# Mutating a nanobody against a bacterial MoaD/ThiS family protein

Target, a MoaD/ThiS family protein: MNLTVFYFGLLAERRGLSEERLTTSATTPAALYAELDARHGLGLATSDFRAAVNDEFVAWDHPLSENDSVALLPPMSGG

Starting nanobody (both chains are numbered sequentially, with no antibody scheme): QVQLQESGGGLVQAGGSLRLSCAASGRGSNFPTTGWFRQAPGKEREFVTAITYTGGKTNYADSVKGRFTISRDNAKNTAYLQMNSLKPEDTAVYYCAGVFGFGAVRVEEYDYWGQGTQVTVSS

Co-folded model of the target and the binder:
Amino acid sequence: MNLTVFYFGLLAERRGLSEERLTTSATTPAALYAELDARHGLGLATSDFRAAVNDEFVAWDHPLSENDSVALLPPMSGG
Amino acid sequence: QVQLQESGGGLVQAGGSLRLSCAASGRGSNFPTTGWFRQAPGKEREFVTAITYTGGKTNYADSVKGRFTISRDNAKNTAYLQMNSLKPEDTAVYYCAGVFGFGAVRVEEYDYWGQGTQVTVSS
């Protein structure tokens, strides 16, 4: 499955980029984040932030589709 | 740390066009949603338009639909407001704003603000 992943806030800093195209076998935002955390050492628990797909907040078990845009939004400091 | 800088304002005759830019810089400055607001003298700041980081969702105030177009360039971390068919009623200070969220249309929902750029439309 081919996706575009957007990293915001601290996740962008830890990943070292804000946007990437990637191929994954993950089918949910939770599985995708677990893969990216294992690969890049992002180090945040999902209870601390939200996922969005195609510019809408979704549950962490939301099914992903080919060419989805997946955003990972950590809590903002000012929140 | 986060800075938003508007540019492109000025004086233009009614029926004319201007393009505003909002360059964002600093840590955490790429926002899921970037918006434009405006404030005319003696009036409250009002929503004009917003765009999401993907560019996939845009929202426009009824008063500007069909005349204004928002766009963005993520490589430059910059949002643009193309304003066509300008009217004297569009005269205002235009503010760029950012928020970590989606669907925001109210002033109090936006956390980061630029200093504003003056647009004056003469008849």
């Amino acid at each position: 499955m081919n996706l575009t992943v957007f990293y915001f806030g601290l996740l962008a800093e830890r990943r070292g980029l804000s946007e990437e195209r990637l191929t994954t076998s993950a089918t949910t935002p939770a599985a995708l984040y677990a893969e990216l955390d294992a690969r890049h050492g992002l180090g945040l628990a999902t209870s601390d932030f939200r996922a969005a797909v195609n510019d809408e907040f979704v549950a962490w078990d939301h099914p992903l589709s080919e060419n989805d845009s997946v955003a990972l939004l950590p809590p903002m400091s000012g929140g | 740390q986060v800075q938003l800088q508007e540019s492109g304002g000025g004086l233009v005759q009614a029926g004319g066009s201007l393009r505003l830019s909002c360059a964002a810089s600093g840590r955490g400055s790429n926002f899921p949603t970037t918006g434009w607001f405006r404030q005319a003298p003696g009036k409250e700041r009002e929503f004009v338009t917003a765009i999401t980081y993907t560019g996939g969702k845009t929202n426009y105030a009824d008063s500007v639909k069909g005349r204004f177009t928002i766009s963005r360039d993520n490589a430059k971390n910059t949002a643009y407001l193309q304003m066509n068919s300008l009217k004297p009623e569009d005269t205002a200070v235009y503010y760029c704003a950012g928020v970590f969220g989606f669907g925001a249309v109210r002033v109090e929902e936006y956390d980061y603000w630029g200093q504003g750029t003056q647009v004056t439309v003469s008849s």

All structures and changes in binding described here are computed predictions, and none has been checked by experiment.

## 1. Mutant N30Q+T52R+Y53G+K57R

With the starting nanobody as the working design, what does N30Q+T52R+Y53G+K57R do?

Predicted affinity stays about the same, so the mutant is not kept. In CDR2, Arg52 loses threonine's hydrogen bond to target Asp55, and Gly53 gives up tyrosine's contacts with target Phe6 and Phe8. Arg57 forms a salt bridge with Asp55 in place of lysine's with Glu56, while CDR1 position 30 remains peripheral. The binder shifts, and its Thr54 reaches Phe8, so gains may offset losses.

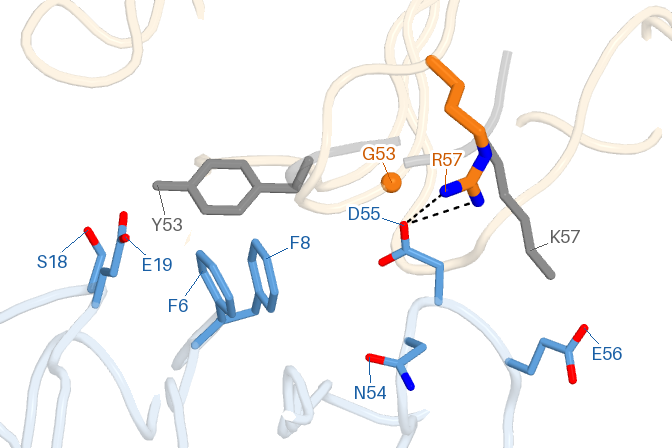
Y53G and K57R near target Phe6, Phe8, Asp55 and Glu56, with old side chains in gray, new ones in orange and target residues in blue. The close-ups each come from a single predicted structure, whose polar contacts are dashed; a bond that most other predictions lack is treated as absent in the text.

## 2. Mutant T52Y

What happens with T52Y alone?

Predicted affinity decreases. The binder's Thr52 rests against Asp55, in a target loop, and hydrogen-bonds to it. Tyrosine also has a hydroxyl, but at the end of a long, rigid side chain, and it finds no lasting partner. Binder Lys57 also loses close contact with Asp55 and Glu56. The ring is probably too bulky here, and new hydrogen bonds elsewhere do not compensate.

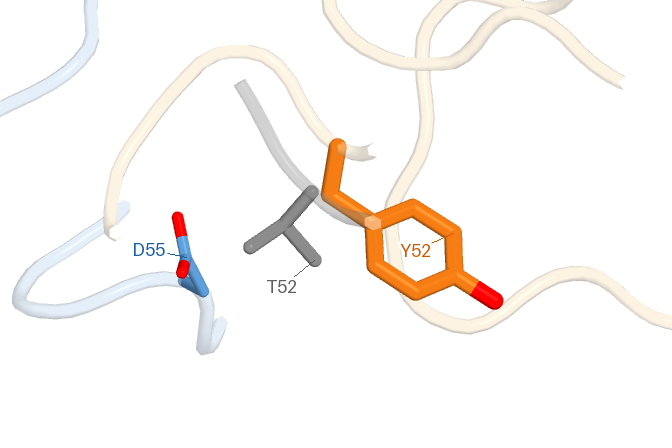
T52Y beside target Asp55.

## 3. Mutant P32Y+F100Y+F102S

How does P32Y+F100Y+F102S compare with the working design?

It brings a large decrease in predicted affinity. In CDR1, Tyr32 keeps proline's contacts with target Phe8 and Leu73, adding Ala71 and a hydrogen bond to Asp55. In CDR3, however, Tyr100 trades Phe8 and Met76 for Gly9, and Ser102 retains only Phe57 of phenylalanine's partners, losing Ala52 and Asp55. The binder also shifts. Lost hydrophobic contact is a plausible cause, though no mutation is isolated.

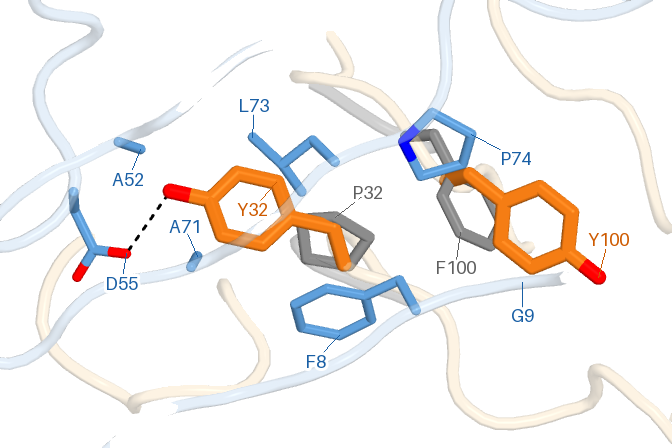
P32Y and F100Y among target Phe8, Gly9, Asp55, Ala71 and Leu73.

## 4. Mutant R27Q+F31I+F102H

What follows from R27Q+F31I+F102H?

Predicted affinity decreases sharply, and the binder cannot be placed reliably, so its new contacts are unknown. In the working design, Arg27 lies against Glu13 in a target helix, Phe31 grazes target Phe8, and Phe102 covers target Ala52, Asp55 and Phe57. Removing a positive charge near Glu13 or putting polar histidine against Phe57 could each hurt.

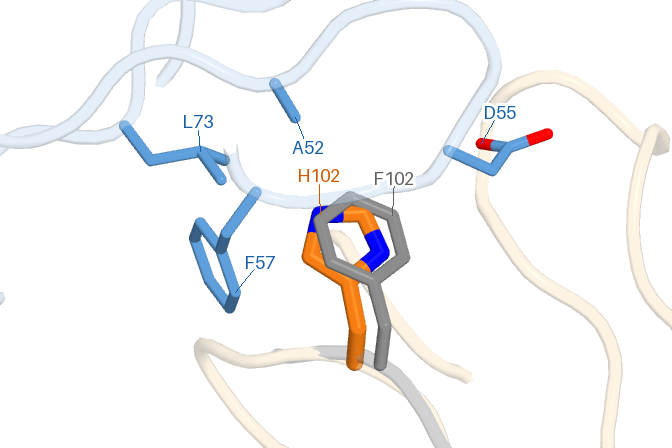
F102H with target Ala52, Asp55, Phe57 and Leu73.

## 5. Mutant T54I+K57R+F102L

Which way does T54I+K57R+F102L move the prediction?

Predicted affinity decreases. Binder Ile54 touches both Phe6 and Phe8 on a target strand but cannot make threonine's hydrogen bond to Asp55. Arg57 moves the binder's salt bridge from Glu56 to Asp55. Leu102 keeps target Asp55 and Phe57 while exchanging Ala52 for Glu56. With contacts traded at every mutated site, the loss cannot be assigned to one.

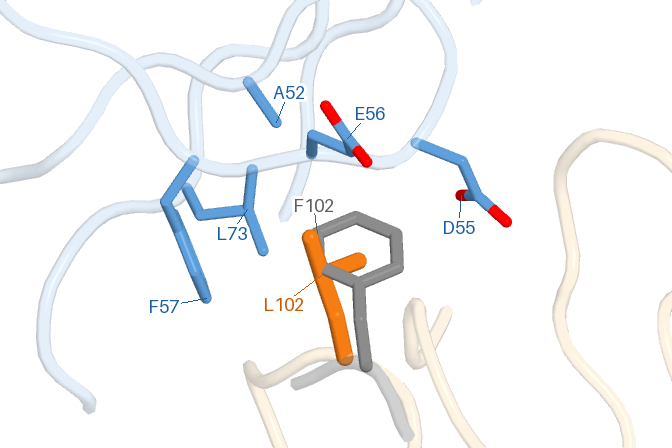
F102L near target Ala52, Asp55, Glu56 and Phe57.

## 6. Mutant F31M+P32I+T52Y+T54I

What is the effect of F31M+P32I+T52Y+T54I?

A steep decrease in predicted affinity results, with no trustworthy model of the complex. The mutant replaces the binder's Thr52 and Thr54, both hydrogen-bonded to target Asp55, and Pro32, which sits against target Phe8 and Leu73. Phe31 has little contact to lose. T52Y is already unfavorable alone, and removing proline may loosen CDR1, but these explanations remain inferences.

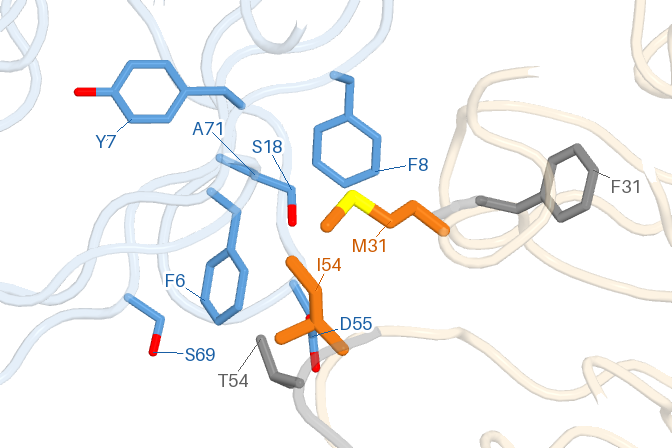
T54I and F31M near target Phe6, Phe8 and Asp55.

## 7. Mutant N30Y+F31N+Y53W+G101F

How does the binder respond to N30Y+F31N+Y53W+G101F?

Its predicted affinity decreases greatly, and its position on the target becomes uncertain. Of the binder residues replaced, only Tyr53 makes substantial contact, with target Phe6 and Phe8. Asn30, Phe31 and Gly101 merely brush the surface. The larger rings may crowd the interface, or losing Phe31 may disturb CDR1, but there are no dependable contacts to decide between these possibilities.

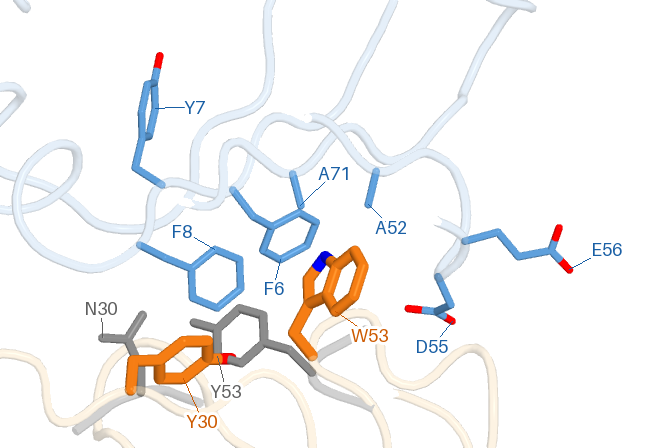
Y53W and N30Y near target Phe6, Tyr7 and Phe8.

## 8. Mutant T52K

What does T52K do next to the target's Asp55?

It decreases predicted affinity. Although the charges are opposite, binder Lys52 only leans against Asp55, forming no salt bridge and losing threonine's hydrogen bond. Binder Lys57 also loses its salt bridge to target Glu56, and Phe100 leaves target Phe8. As with tyrosine, the side chain seems too long to place its polar tip usefully.

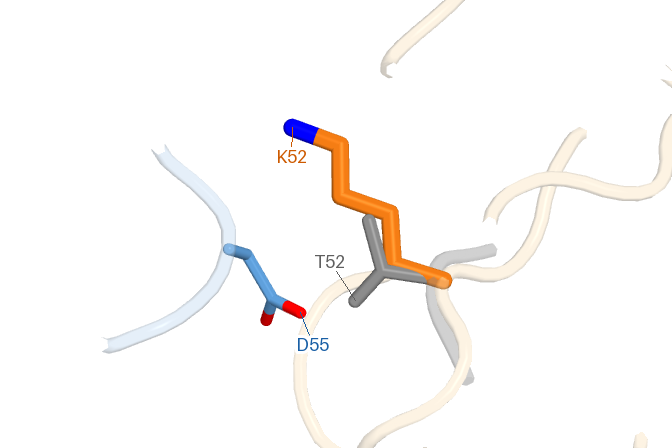
T52K beside target Asp55.

## 9. Mutant T52Y+Y53R+F102L+Y112M

Where does T52Y+Y53R+F102L+Y112M leave the design?

Predicted affinity decreases by a wide margin, and no reliable binding arrangement emerges. The mutations alter the binder residues facing target Asp55 (Thr52), Phe6 and Phe8 (Tyr53), and Phe57 (Phe102), along with Tyr112, which only skims Met76. T52Y is a reasonable suspect given mutant 2, so this result says little about the others individually.

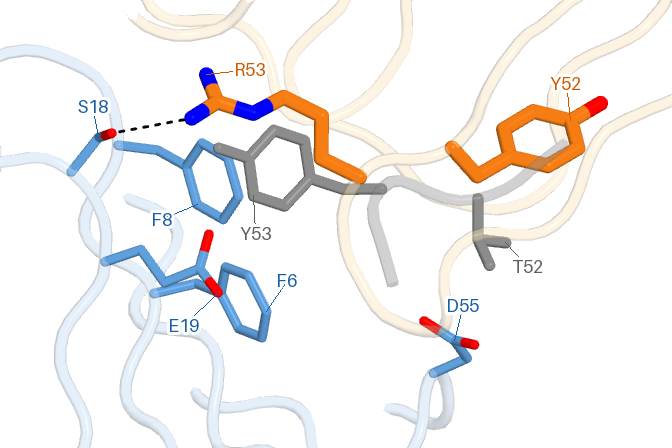
Y53R and T52Y near target Phe6, Phe8 and Asp55.

## 10. Mutant K57R

Does K57R make a difference by itself?

Predicted affinity is essentially unchanged, and the starting nanobody remains the working design. Binder Lys57 forms a salt bridge with target Glu56, whereas arginine hydrogen-bonds to the backbone of Asp55. Both are long, positive side chains beside an acidic loop, and their interactions appear roughly interchangeable.

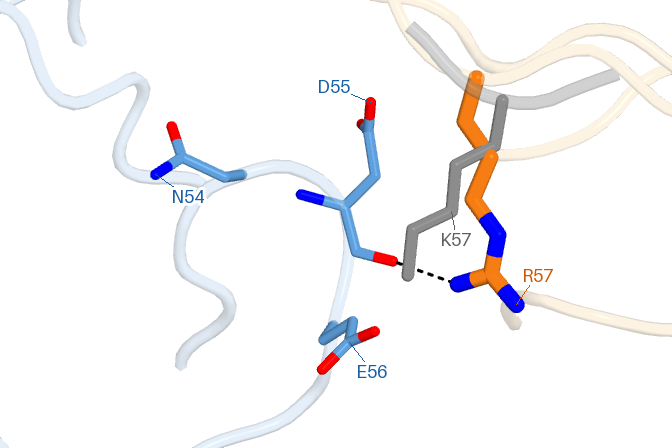
K57R with target Asn54, Asp55 and Glu56.

## 11. Mutant T54I+G101E+F102L

What comes of T54I+G101E+F102L?

Predicted affinity increases, and this mutant becomes the working design. Where glycine made almost no contact, CDR3's Glu101 forms a salt bridge with target Arg50 and touches Met76. Binder Ile54 spans target Phe6 and Phe8, and Leu102 keeps Asp55 and Phe57 while exchanging Ala52 for Leu73. As the binder shifts, its Asn30 and Tyr53 gain hydrogen bonds to target Ser18 and Glu19. Its Thr52 leaves Asp55, which now pairs with Lys57.

Mutant 5 shares T54I and F102L but carries K57R, which is neutral alone, instead of G101E. That comparison points toward the new charge pair, although G101E is never tested singly.

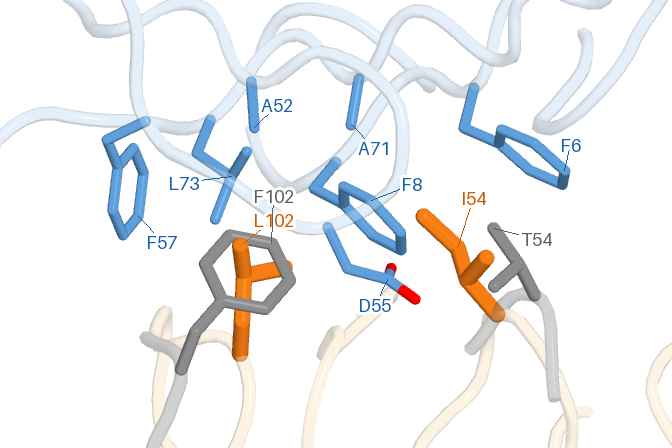
F102L and T54I near target Phe6, Phe8, Asp55, Phe57 and Leu73.

## 12. Mutant G55T

How does G55T affect the new working design?

Predicted affinity decreases. The binder's Gly55, in CDR2, has no steady partner, while threonine touches and hydrogen-bonds to the target's Asp55. However, binder Lys57 loses its salt bridge to that aspartate, and binder Asn30 loses its hydrogen bond to target Ser18. In this setting, the new bond apparently costs more than it supplies.

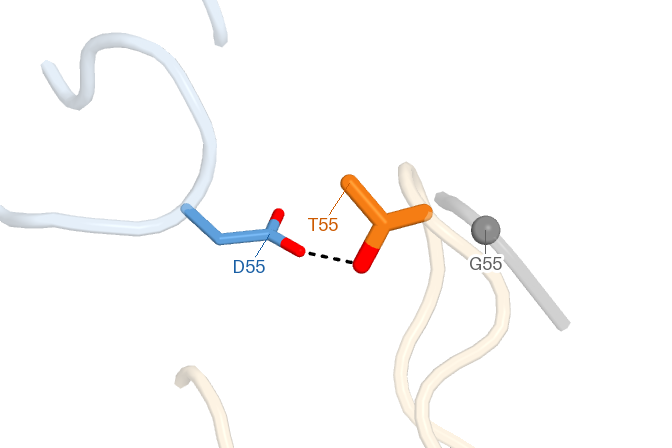
G55T beside target Asp55.

## 13. Mutant Y53F+I54F+F100R

What does the prediction say about Y53F+I54F+F100R?

It shows a large decrease in affinity, without a dependable placement of the binder. Y53F removes the hydroxyl that can bond to target Glu19, and I54F adds bulk against target Phe6 and Phe8. F100R replaces a ring lying on target Phe8, Gly9 and Pro74 with a positive charge, close to the target's own Arg50. Crowding and repulsion are both possible, but neither is established.

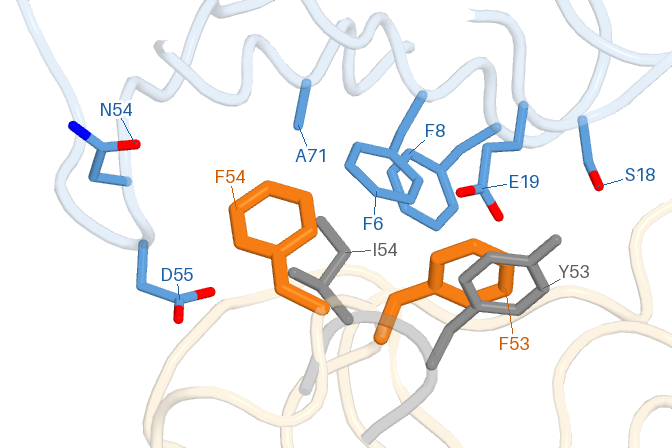
I54F and Y53F near target Phe6, Phe8 and Glu19.

## 14. Mutant G28N+N30Q+Y53R+G55T

How does G28N+N30Q+Y53R+G55T fare?

An increase in predicted affinity makes it the working design. In CDR1, Asn28 meets target Gly9 and hydrogen-bonds to Glu13, both of which glycine only grazed. Gln30 keeps the bond to Ser18 but gives up contacts with target Tyr7, Phe8 and Gly9. In CDR2, Arg53 stays on Phe8 while losing Phe6 and Glu19, and Thr55 touches target Asn54 and bonds to Asp55.

Binder Thr52 also regains its hydrogen bond to Asp55 and Ile54 reaches target Ala71, although Lys57 again loses its salt bridge to Asp55. Since G55T is unfavorable alone, its companions either outweigh it or change how it fits.

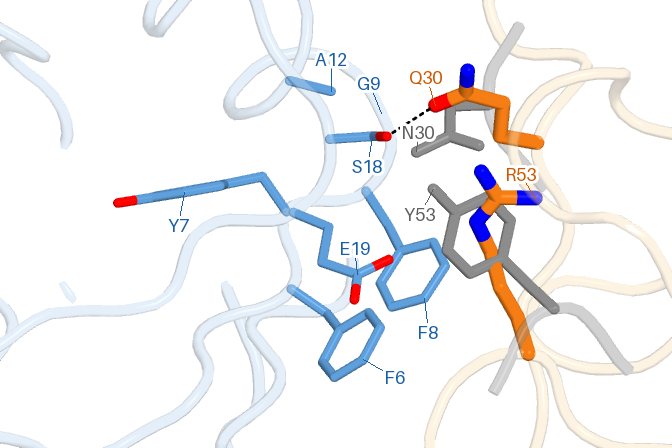
N30Q and Y53R near target Phe6, Phe8, Ser18 and Glu19.

## 15. Mutant L102F

What happens when L102F restores the original residue?

Predicted affinity decreases sharply. Binder Phe102 recovers its starting contacts with target Ala52, Asp55 and Phe57, giving up leucine's contact with Glu56. Over in CDR1, Asn28 leaves target Gly9 and Gln30 loses its bond to Ser18. The local exchange hardly explains so large a drop, but the larger ring may keep the rest of this remodeled interface from seating properly.

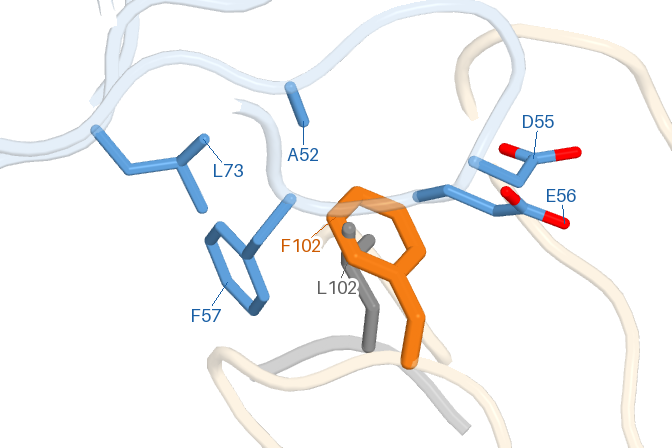
L102F near target Ala52, Asp55, Glu56 and Phe57.

## 16. Mutant T52S

What is the result of T52S?

Predicted affinity increases, and the mutation joins the working design. Binder Ser52 keeps the hydrogen bond to target Asp55 but, lacking threonine's methyl group, no longer presses against it. Binder Leu102 regains contact with target Leu73. Together with the earlier tyrosine and lysine results, this suggests a tight site that suits a small hydroxyl side chain.

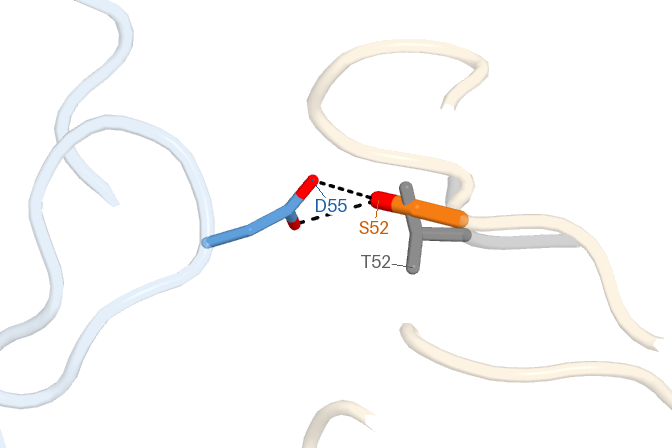
T52S beside target Asp55.

## 17. Mutant L102I

Does L102I change anything?

Predicted affinity holds roughly level, so leucine stays. Binder Ile102 keeps contact with target Asp55, Phe57 and Leu73, losing only Glu56. The two side chains match in size and hydrophobicity, which seems to matter more here than where they branch.

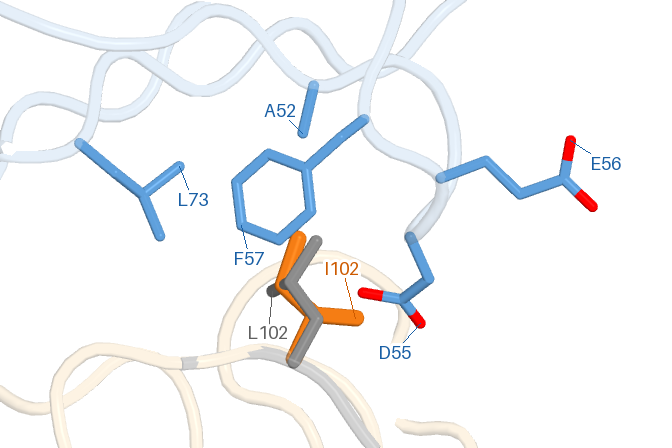
L102I near target Asp55, Glu56, Phe57 and Leu73.

## The final design and what the target favors

The best design is mutant 16, which carries G28N+N30Q+T52S+Y53R+T54I+G55T+G101E+F102L. Its predicted affinity is far higher than the starting nanobody's, and its interface is modeled with confidence.

Final sequence: QVQLQESGGGLVQAGGSLRLSCAASGRNSQFPTTGWFRQAPGKEREFVTAISRITGKTNYADSVKGRFTISRDNAKNTAYLQMNSLKPEDTAVYYCAGVFELGAVRVEEYDYWGQGTQVTVSS

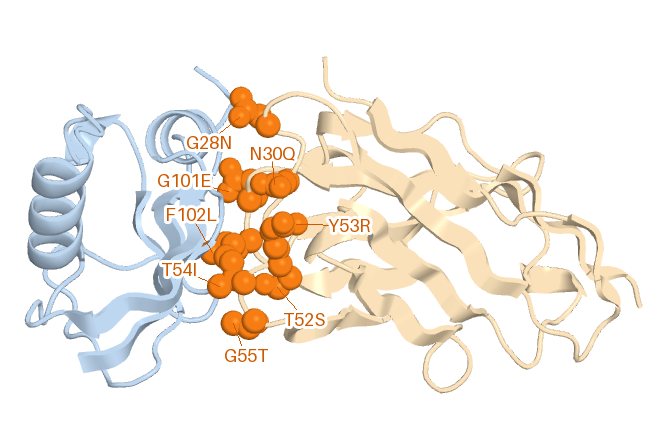
The whole final complex, with the target in pale blue, the binder in pale orange and side chains that differ from the start as orange spheres.

The predictions favor nonpolar cover for the target's strands around Phe6, Phe8, Ala71 and Leu73, supplied by binder Pro32, Ile54 and Phe100, with Arg53 also resting on Phe8. At binder position 102, beside target Phe57 and Leu73, they favor leucine or isoleucine over phenylalanine once the other mutations are present.

Around this patch, they favor well-placed polar partners. Target Asp55 takes hydrogen bonds from binder Ser52 and Thr55, though Thr55 succeeds only in combination. Target Arg50 pairs with an acid at binder position 101. In CDR1, Arg27 forms a salt bridge with target Glu13, Asn28 rests on Gly9, and Gln30 bonds to Ser18.

The predictions argue against tyrosine or lysine at binder position 52, and against adding a bond that displaces existing ones. Every mutant replacing binder Phe31, Pro32 or Phe100 also fares much worse, so these are prudent to keep, although none is changed on its own.